The target was the FDX-ACB domain of the phenylalanine--tRNA ligase beta subunit from Buchnera aphidicola subsp. Baizongia pistaciae.

Target sequence: SLYPRCSRDISIIVNDSIAADEILKVSKNVFLDKIVEVKLFDVFYGKNVGLNKKSLSLRFIFGSSKRTLSEEIISNCLNECIRILQEKFNAILR

Starting minibinder sequence: NRKFVFLARTGDEYILYFIELGDDGDVSVRIRIDRGKSEEEMKEKARKYQKNSEPNPELAEKILKKLARNYEGDFEIIYVERR

This is the structural model for those sequences.
């Protein structure tokens, strides 16, 4: 890309029955012109996460072929992605 | 903590799993994930981690069942010869 990319990391707790690939697909498709990629880089199971649940750590890579994205735009995109994940998968932000 | 490393192939990607099990009275599993398209590069990363990890085929199978729930397709474990 001709323009710099930025990344933001979040961690969410979801039911273990939900495939991480489904979450990645939904997340990437929220803003196709601003989200280059969403990567799963950490999965955690443990007592603090809850029975039948898992923690997924996601790295959002933001970029545009047209311009450098402002911090405000990136934050708004990420917040909307989080809201969608909460609605669709009952995700809990850690 | 007990540490393991597995390399898997799914489609046209190679996925390296760095796994750590808790042993302080809580049962926990942490799985760090790295992806790449080069089998040789990913094998080299695995070998570096193997110095602090152990082989355990029975435990590996249990961990793989949990990992499989995170992917829509099948994946295949690749043997990485220890040096």
């Amino acid at each position: 890309s001709l323009y710099p990319r930025c990344s933001r990391d979040i961690s969410i707790i979801v039911n273990d029955s939900i495939a991480a690939d489904e979450i990645l697909k939904v997340s990437k498709n929220v803003f196709l012109d601003k989200i280059v990629e969403v990567k799963l880089f950490d999965v955690f199971y443990g007592k603090n996460v809850g029975l039948n649940k898992k923690s997924l750590s996601l790295r959002f890579i933001f970029g545009s072929s047209k311009r450098t994205l402002s911090e405000e735009i990136i934050s708004n995109c990420l917040n909307e992605c989080i809201r969608i994940l909460q609605e669709k998968f009952n995700a809990i932000l850690r | 903590n007990r540490k393991f490393v597995f390399l898997a192939r799914t489609g046209d990607e190679y996925i390296l799993y760095f796994i750590e099990l808790g042993d302080d009275g809580d049962v926990s599993v942490r799985i760090r994930i790295d992806r790449g398209k080069s089998e040789e590069e990913m094998k080299e990363k695995a070998r570096k981690y193997q110095k602090n990890s152990e082989p355990n085929p029975e435990l590996a199978e249990k961990i793989l069942k949990k990992l499989a729930r995170n992917y829509e397709g099948d994946f295949e474990i690749i043997y990485v010869e220890r040096r």

Every structure and outcome described here came from computational prediction, and none was measured in an experiment.

## Round 1: positions 30, 31, 33 and 70

R30I + I31V + I33D + N70I was predicted to impair binding severely, and the starting design remained the incumbent. In that design, the binder's third strand paired with a target strand. Binder Arg30 formed a salt bridge with target Asp42, while Ile31 and Ile33 made backbone hydrogen bonds to target Val43 and Phe41. From the binder's second helix, Asn70 held target Ala20, Asp21 and Lys54. The variant could not be placed reliably, and no single mutation could be blamed.

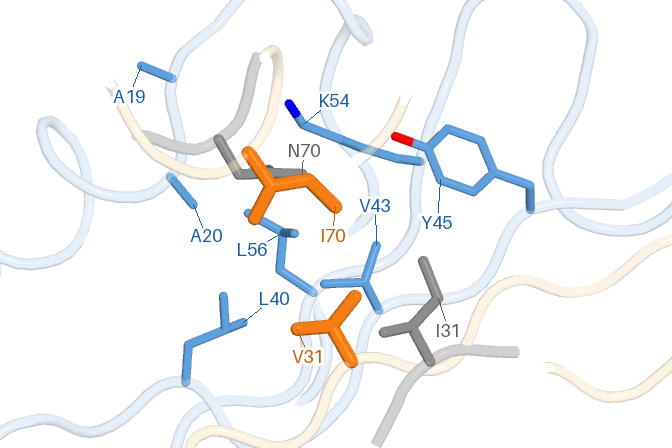
N70I and I31V near target Ala20, Val43, Tyr45 and Lys54, with old side chains in gray, new ones in orange and target residues in blue. Dashes in these pictures mark polar contacts in a single prediction; the text goes by what most predictions agree on, which may be fewer bonds.

## Round 2: position 30

R30I alone ranked far worse and was dropped. Binder Arg30 had lain against target Asp42 and Phe44 while pairing its charge with the aspartate; with isoleucine, no dependable complex emerged. Isoleucine suits a strand but is short and uncharged, so the result suggested that this site needed arginine's reach, its positive charge, or both.

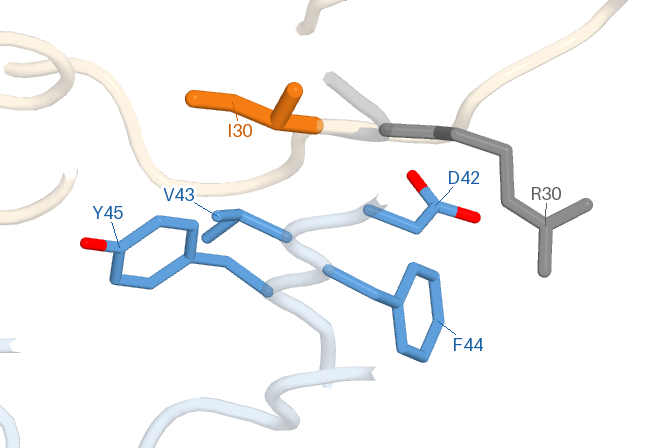
R30I beside target Asp42, Val43 and Phe44.

## Round 3: position 31

The predicted effect of I31K was strongly negative. Binder Ile31 had both hydrogen-bonded to the backbone of target Val43 and packed against that residue, whereas the lysine variant had no trustworthy binding mode. Lysine has the same backbone groups, so the likely problem was putting a flexible, charged side chain into a nonpolar contact.

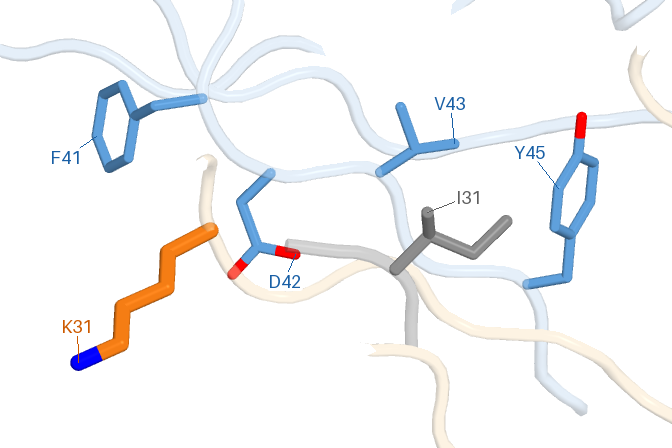
I31K, overlaid on the earlier pose, near target Phe41, Val43 and Tyr45.

## Round 4: position 31

I31R was computed to be highly unfavorable, leaving the incumbent unchanged. Like lysine, arginine replaced the compact hydrocarbon next to target Val43 with a long cation, and the model again failed to settle on a complex. Positive charge apparently suited binder position 30 but not its neighbor, consistent with adjacent side chains pointing to opposite faces of a strand.

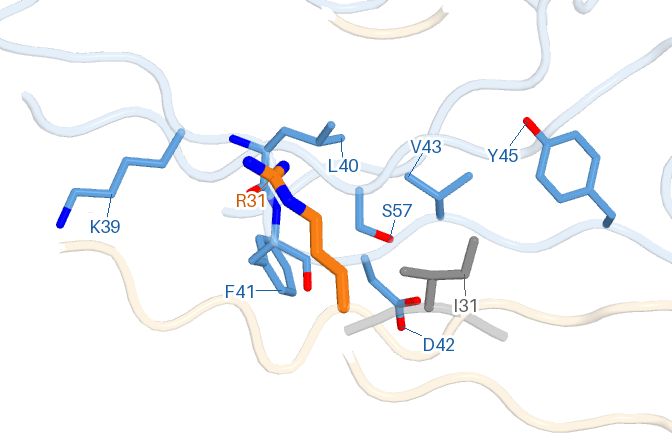
I31R, overlaid on the earlier pose, near target Leu40, Phe41, Val43 and Tyr45.

## Round 5: position 69

R69K was predicted to improve binding, and the variant became the incumbent. Lysine, on the binder's second helix, kept the salt bridge that arginine had made with target Asp16. Elsewhere, binder Ser28 stopped packing against target Phe44. The shorter cation evidently could still reach the aspartate, but these contacts did not explain the gain.

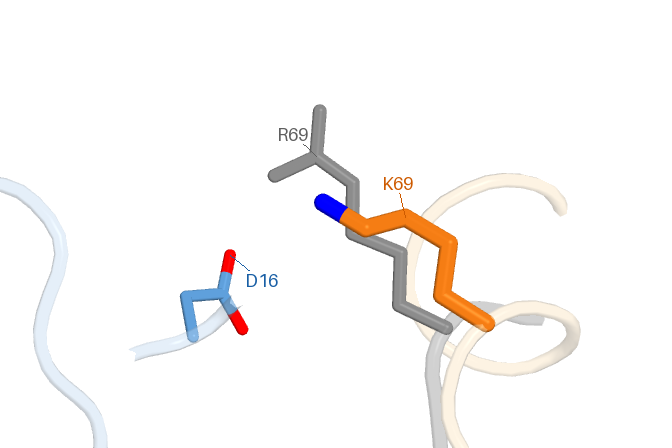
R69K beside target Asp16.

## Round 6: position 27

V27A ranked about level with the incumbent and was not kept. Valine in this binder loop only grazed target Tyr45, Gly46 and Lys47, and alanine did the same. The extra methyl groups of valine seemed to contribute little.

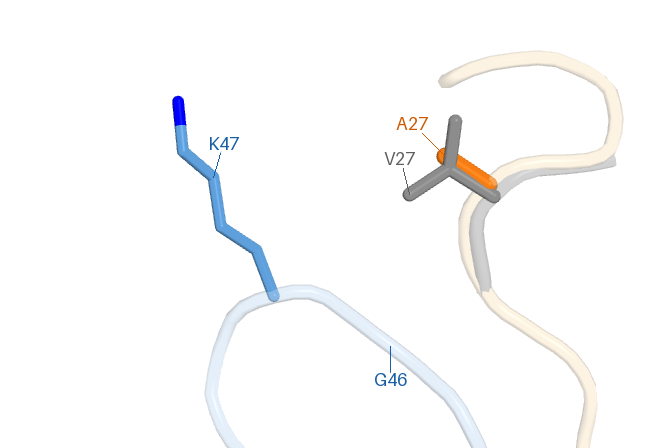
V27A near target Gly46 and Lys47.

## Round 7: position 70

N70L was computed to be favorable and was carried forward alongside R69K. The binder's backbone hydrogen bonds to target Ala20 and Asp21 survived. Asparagine had packed on Ala20 and hydrogen-bonded to target Lys54, whereas leucine packed against target Val43 and Lys54. Nearby, binder Glu72 gained contact with target Ala19 and lost its backbone hydrogen bond to Asp21.

Valine and the hydrocarbon stem of lysine both offer nonpolar surface, so covering them was plausibly worth more than the polar contacts given up.

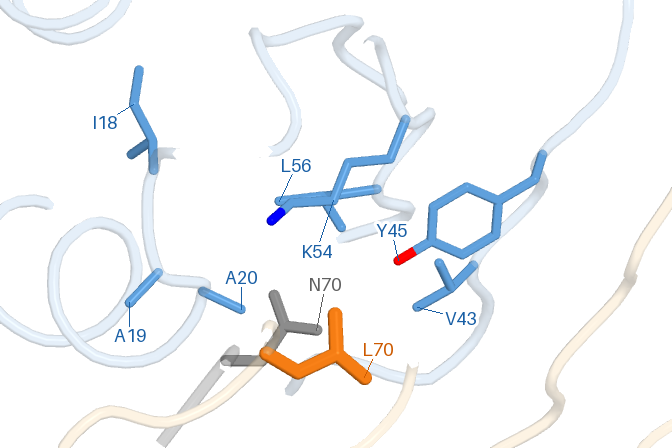
N70L among target Ala19, Ala20, Val43, Tyr45 and Lys54.

## Round 8: positions 30, 31, 33 and 66

R30F + I31T + I33F + K66R ranked far below the incumbent, with no reliable placement on the target. The set removed the binder's charge partner for target Asp42, put a hydroxyl beside Val43, enlarged the side chain at Leu40 and Phe41, and replaced the helix lysine that had rested on Tyr45. Given round 2, losing Arg30 might have sufficed, but the effects were not separated.

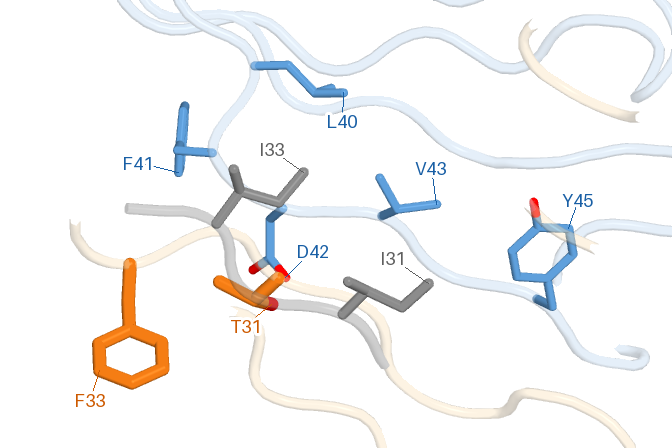
I31T and I33F, overlaid on the earlier pose, near target Leu40, Phe41 and Val43.

## Round 9: positions 27, 30, 31 and 35

For V27T + R30D + I31M + R35Y, the predicted effect was again strongly negative. Binder Val27 had been peripheral and Arg35 had no persistent partner, so suspicion fell on the middle of the strand. Aspartate at position 30 would be expected to repel target Asp42, and methionine changed the shape offered to target Val43. Without a credible complex, neither explanation could be checked.

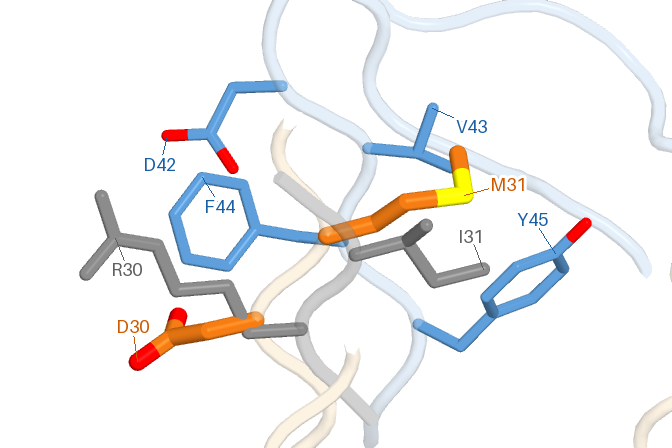
I31M and R30D, overlaid on the earlier pose, near target Asp42, Val43 and Phe44.

## Round 10: positions 30, 32, 35 and 71

R30I + R32K + R35Y + Y71F was predicted to impair binding greatly and was discarded. In the incumbent, binder Arg32 only brushed target Phe41 and Asp42, and Tyr71 packed on target Asp21. The variant could not be positioned with confidence, just as with R30I alone. Its companions failed to rescue that mutation, and their own effects remained unknown.

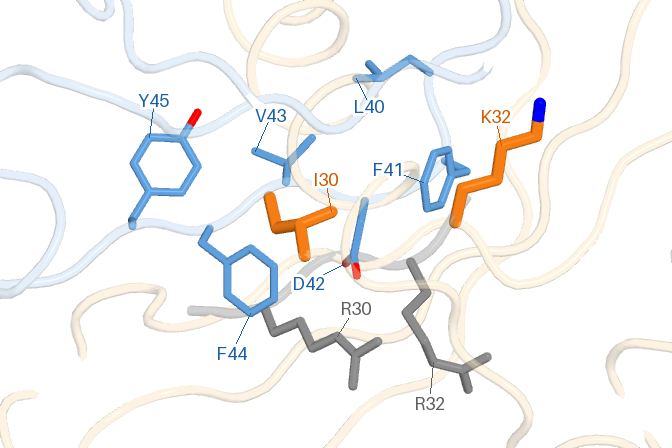
R30I and R32K, overlaid on the earlier pose, near target Phe41, Asp42 and Phe44.

## Round 11: position 28

S28A ranked worse, so serine stayed. This binder loop residue had made glancing contact with target Tyr45 and Gly46, and alanine kept only the contact with Tyr45. Such a small difference hardly explained the decline. The hydroxyl may have helped shape the loop leading into the paired strand.

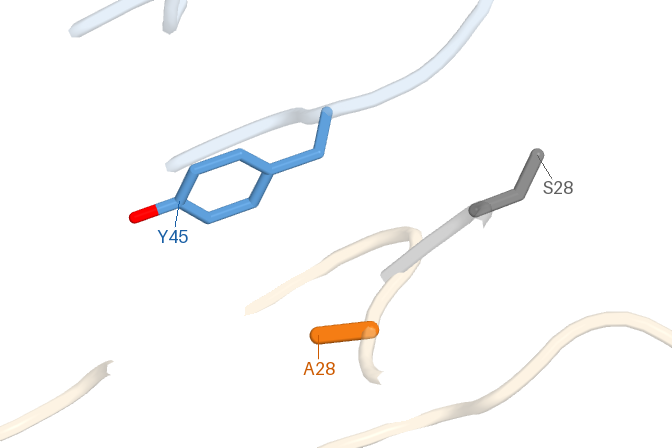
S28A near target Tyr45, with the old binder overlaid on the new pose.

## Round 12: positions 10, 27, 29 and 79

The predicted effect of T10V + V27E + V29M + Y79K was positive, and all four mutations passed into the new incumbent. Binder positions 10 and 79 had no lasting target contact before or after, and Glu27 gave up the light contact that valine had made with target Tyr45 and Gly46.

Met29, like valine before it, hydrogen-bonded to the backbone of Tyr45 and packed against that residue. A flexible methionine can fit well against an aromatic ring, making it a plausible contributor, but it was never tested alone and the credit belonged to the set.

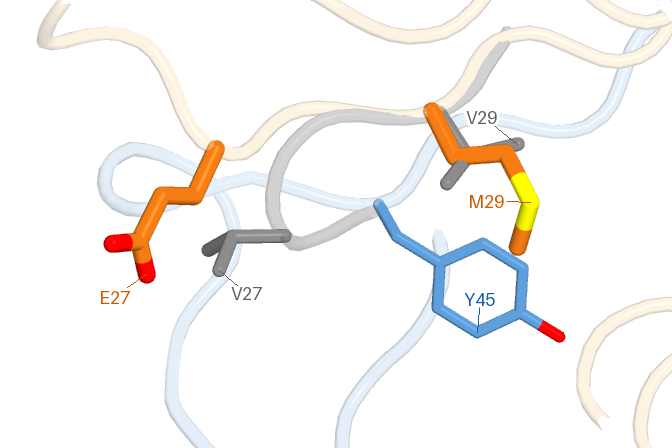
V29M and V27E near target Tyr45.

## Round 13: position 22

G22D was computed to be neutral and was not adopted. Neither glycine nor aspartate engaged the target from this binder loop, which apparently tolerated the added side chain and charge.

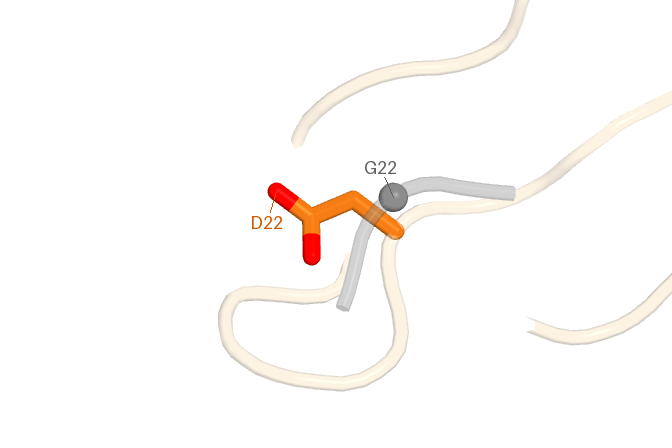
G22D, with no target residue close enough to be drawn.

## Round 14: position 56

With N56S, predicted binding was essentially unchanged, and the incumbent stood. The mutation exchanged small polar side chains in another binder loop, and neither had a consistent partner on the target.

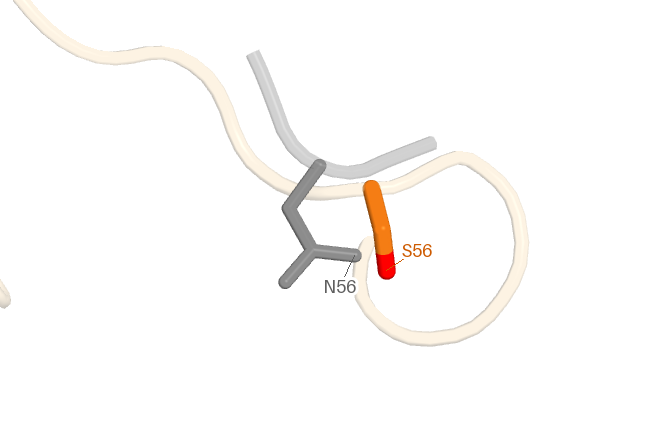
N56S, with no target residue within drawing range.

## Round 15: position 35

R35E ranked about the same and was set aside. In the current incumbent, binder Arg35, farther along the paired strand, hydrogen-bonded to the backbone of target Leu40. Glutamate lost that bond and sat close to the like charge of target Glu37. Both changes looked costly, so the flat result suggested that this end of the interface carried little weight.

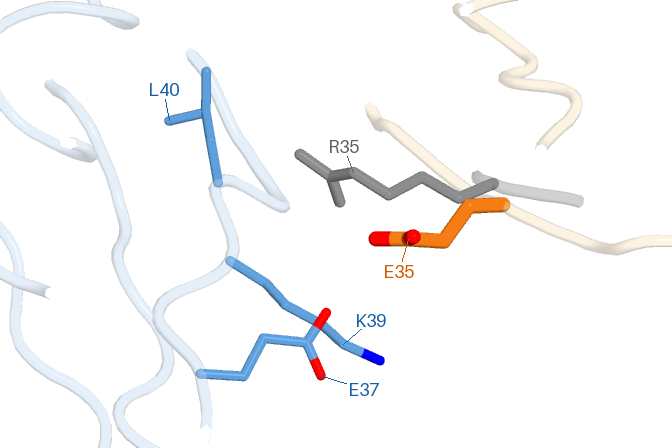
R35E near target Glu37, Lys39 and Leu40.

## Round 16: position 29

M29Y was computed to be unfavorable, and methionine was retained. Tyrosine preserved both the backbone hydrogen bond and the packing with target Tyr45, but neighboring binder Ser28 lost its contact with target Phe44, which had returned in the incumbent. The same loss had accompanied a gain in round 5, so it was an incomplete explanation. A rigid ring may simply have fitted less well than methionine.

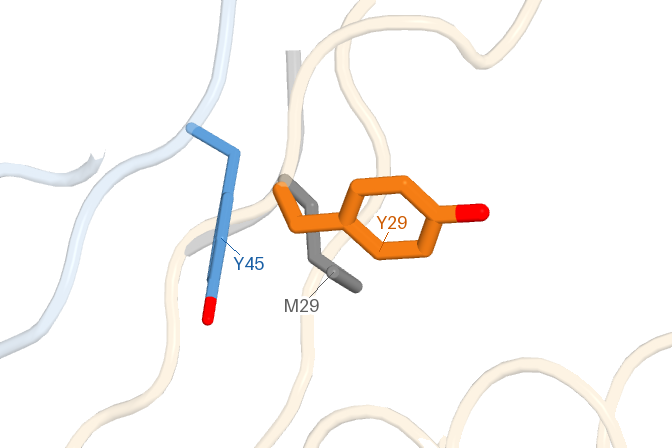
M29Y beside target Tyr45.

## Round 17: position 33

I33E was predicted to impair binding and was rejected. Binder Ile33 had packed against target Leu40 and Phe41 and hydrogen-bonded to the Phe41 backbone; glutamate kept no stable contact. The binder also shifted, with its strand slipping by two residues. Binder Glu27 took over the pairing with target Tyr45, Met29 moved to target Val43, and Arg30 stopped packing on target Asp42. A carboxylate was probably unwelcome on this hydrophobic patch, implying that isoleucine had helped fix the strand's register.

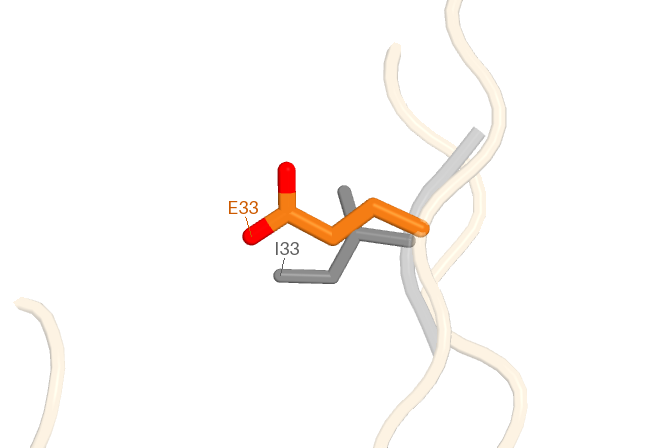
I33E, with the old binder overlaid on the new pose and no target residue near enough to be drawn.

## Round 18: positions 29, 31, 33 and 70

M29V + I31G + I33V + L70R ranked far worse and yielded no convincing complex. The set shrank the binder side chains facing target Tyr45, Val43, Leu40 and Phe41, and put a positive charge where Leu70 had packed on target Ala20 and Lys54. Lost packing, glycine's poor fit in strands and repulsion from Lys54 were all possible causes.

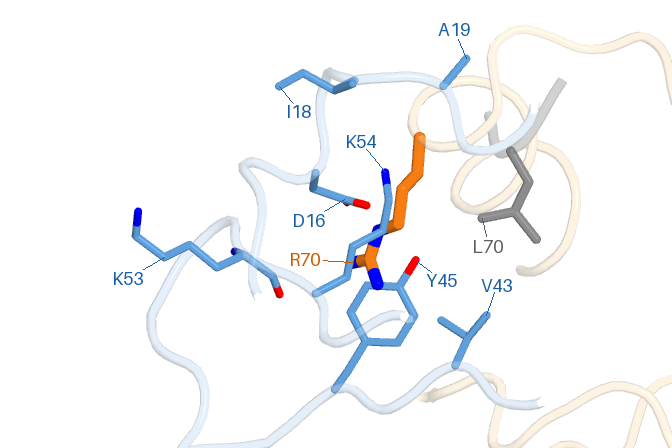
L70R, overlaid on the earlier pose, near target Ala19, Val43, Tyr45 and Lys54.

## What the predictions favored

The best design was the incumbent from round 12, carrying T10V + V27E + V29M + R69K + N70L + Y79K. It ranked far better than the start, and its interface was predicted with confidence.

Final sequence: NRKFVFLARVGDEYILYFIELGDDGDESMRIRIDRGKSEEEMKEKARKYQKNSEPNPELAEKILKKLAKLYEGDFEIIKVERR

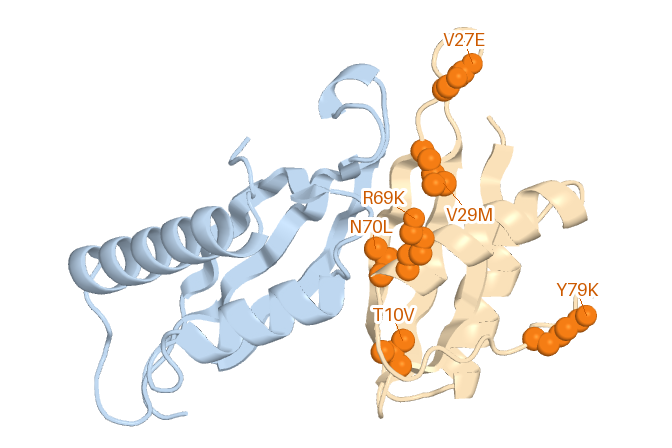
The whole final complex, with the target in pale blue, the binder in pale orange and side chains that differ from the start as orange spheres.

Above all, the predictions favored a binder strand paired with target Leu40 through Tyr45. Binder Met29, Ile31 and Ile33 bonded to the backbones of target Tyr45, Val43 and Phe41 and supplied nonpolar, nonaromatic packing. Binder Arg30 provided a long cation for target Asp42 while lying against Phe44, and serine was preferred to alanine at position 28.

The second anchor was the binder's second helix and the following loop. Leucine was favored over asparagine at position 70, packing on target Ala20 and Lys54 while its backbone bonded to Ala20 and Asp21. Binder Tyr71 and Glu72 added contacts with target Asp21 and Ala19, although Glu72 lay near the like charges of target Asp21 and Glu22. Lysine was preferred to arginine at position 69, though in the final model it was binder Lys66 that formed the salt bridge with target Asp16, while also packing on Tyr45.

The predictions argued most strongly against giving up Arg30 or placing a cation at position 31, and also against glutamate at 33 and tyrosine at 29. Binder positions 22, 27, 35 and 56 tolerated the single mutations tried, making them the likeliest places to vary without harming predicted binding.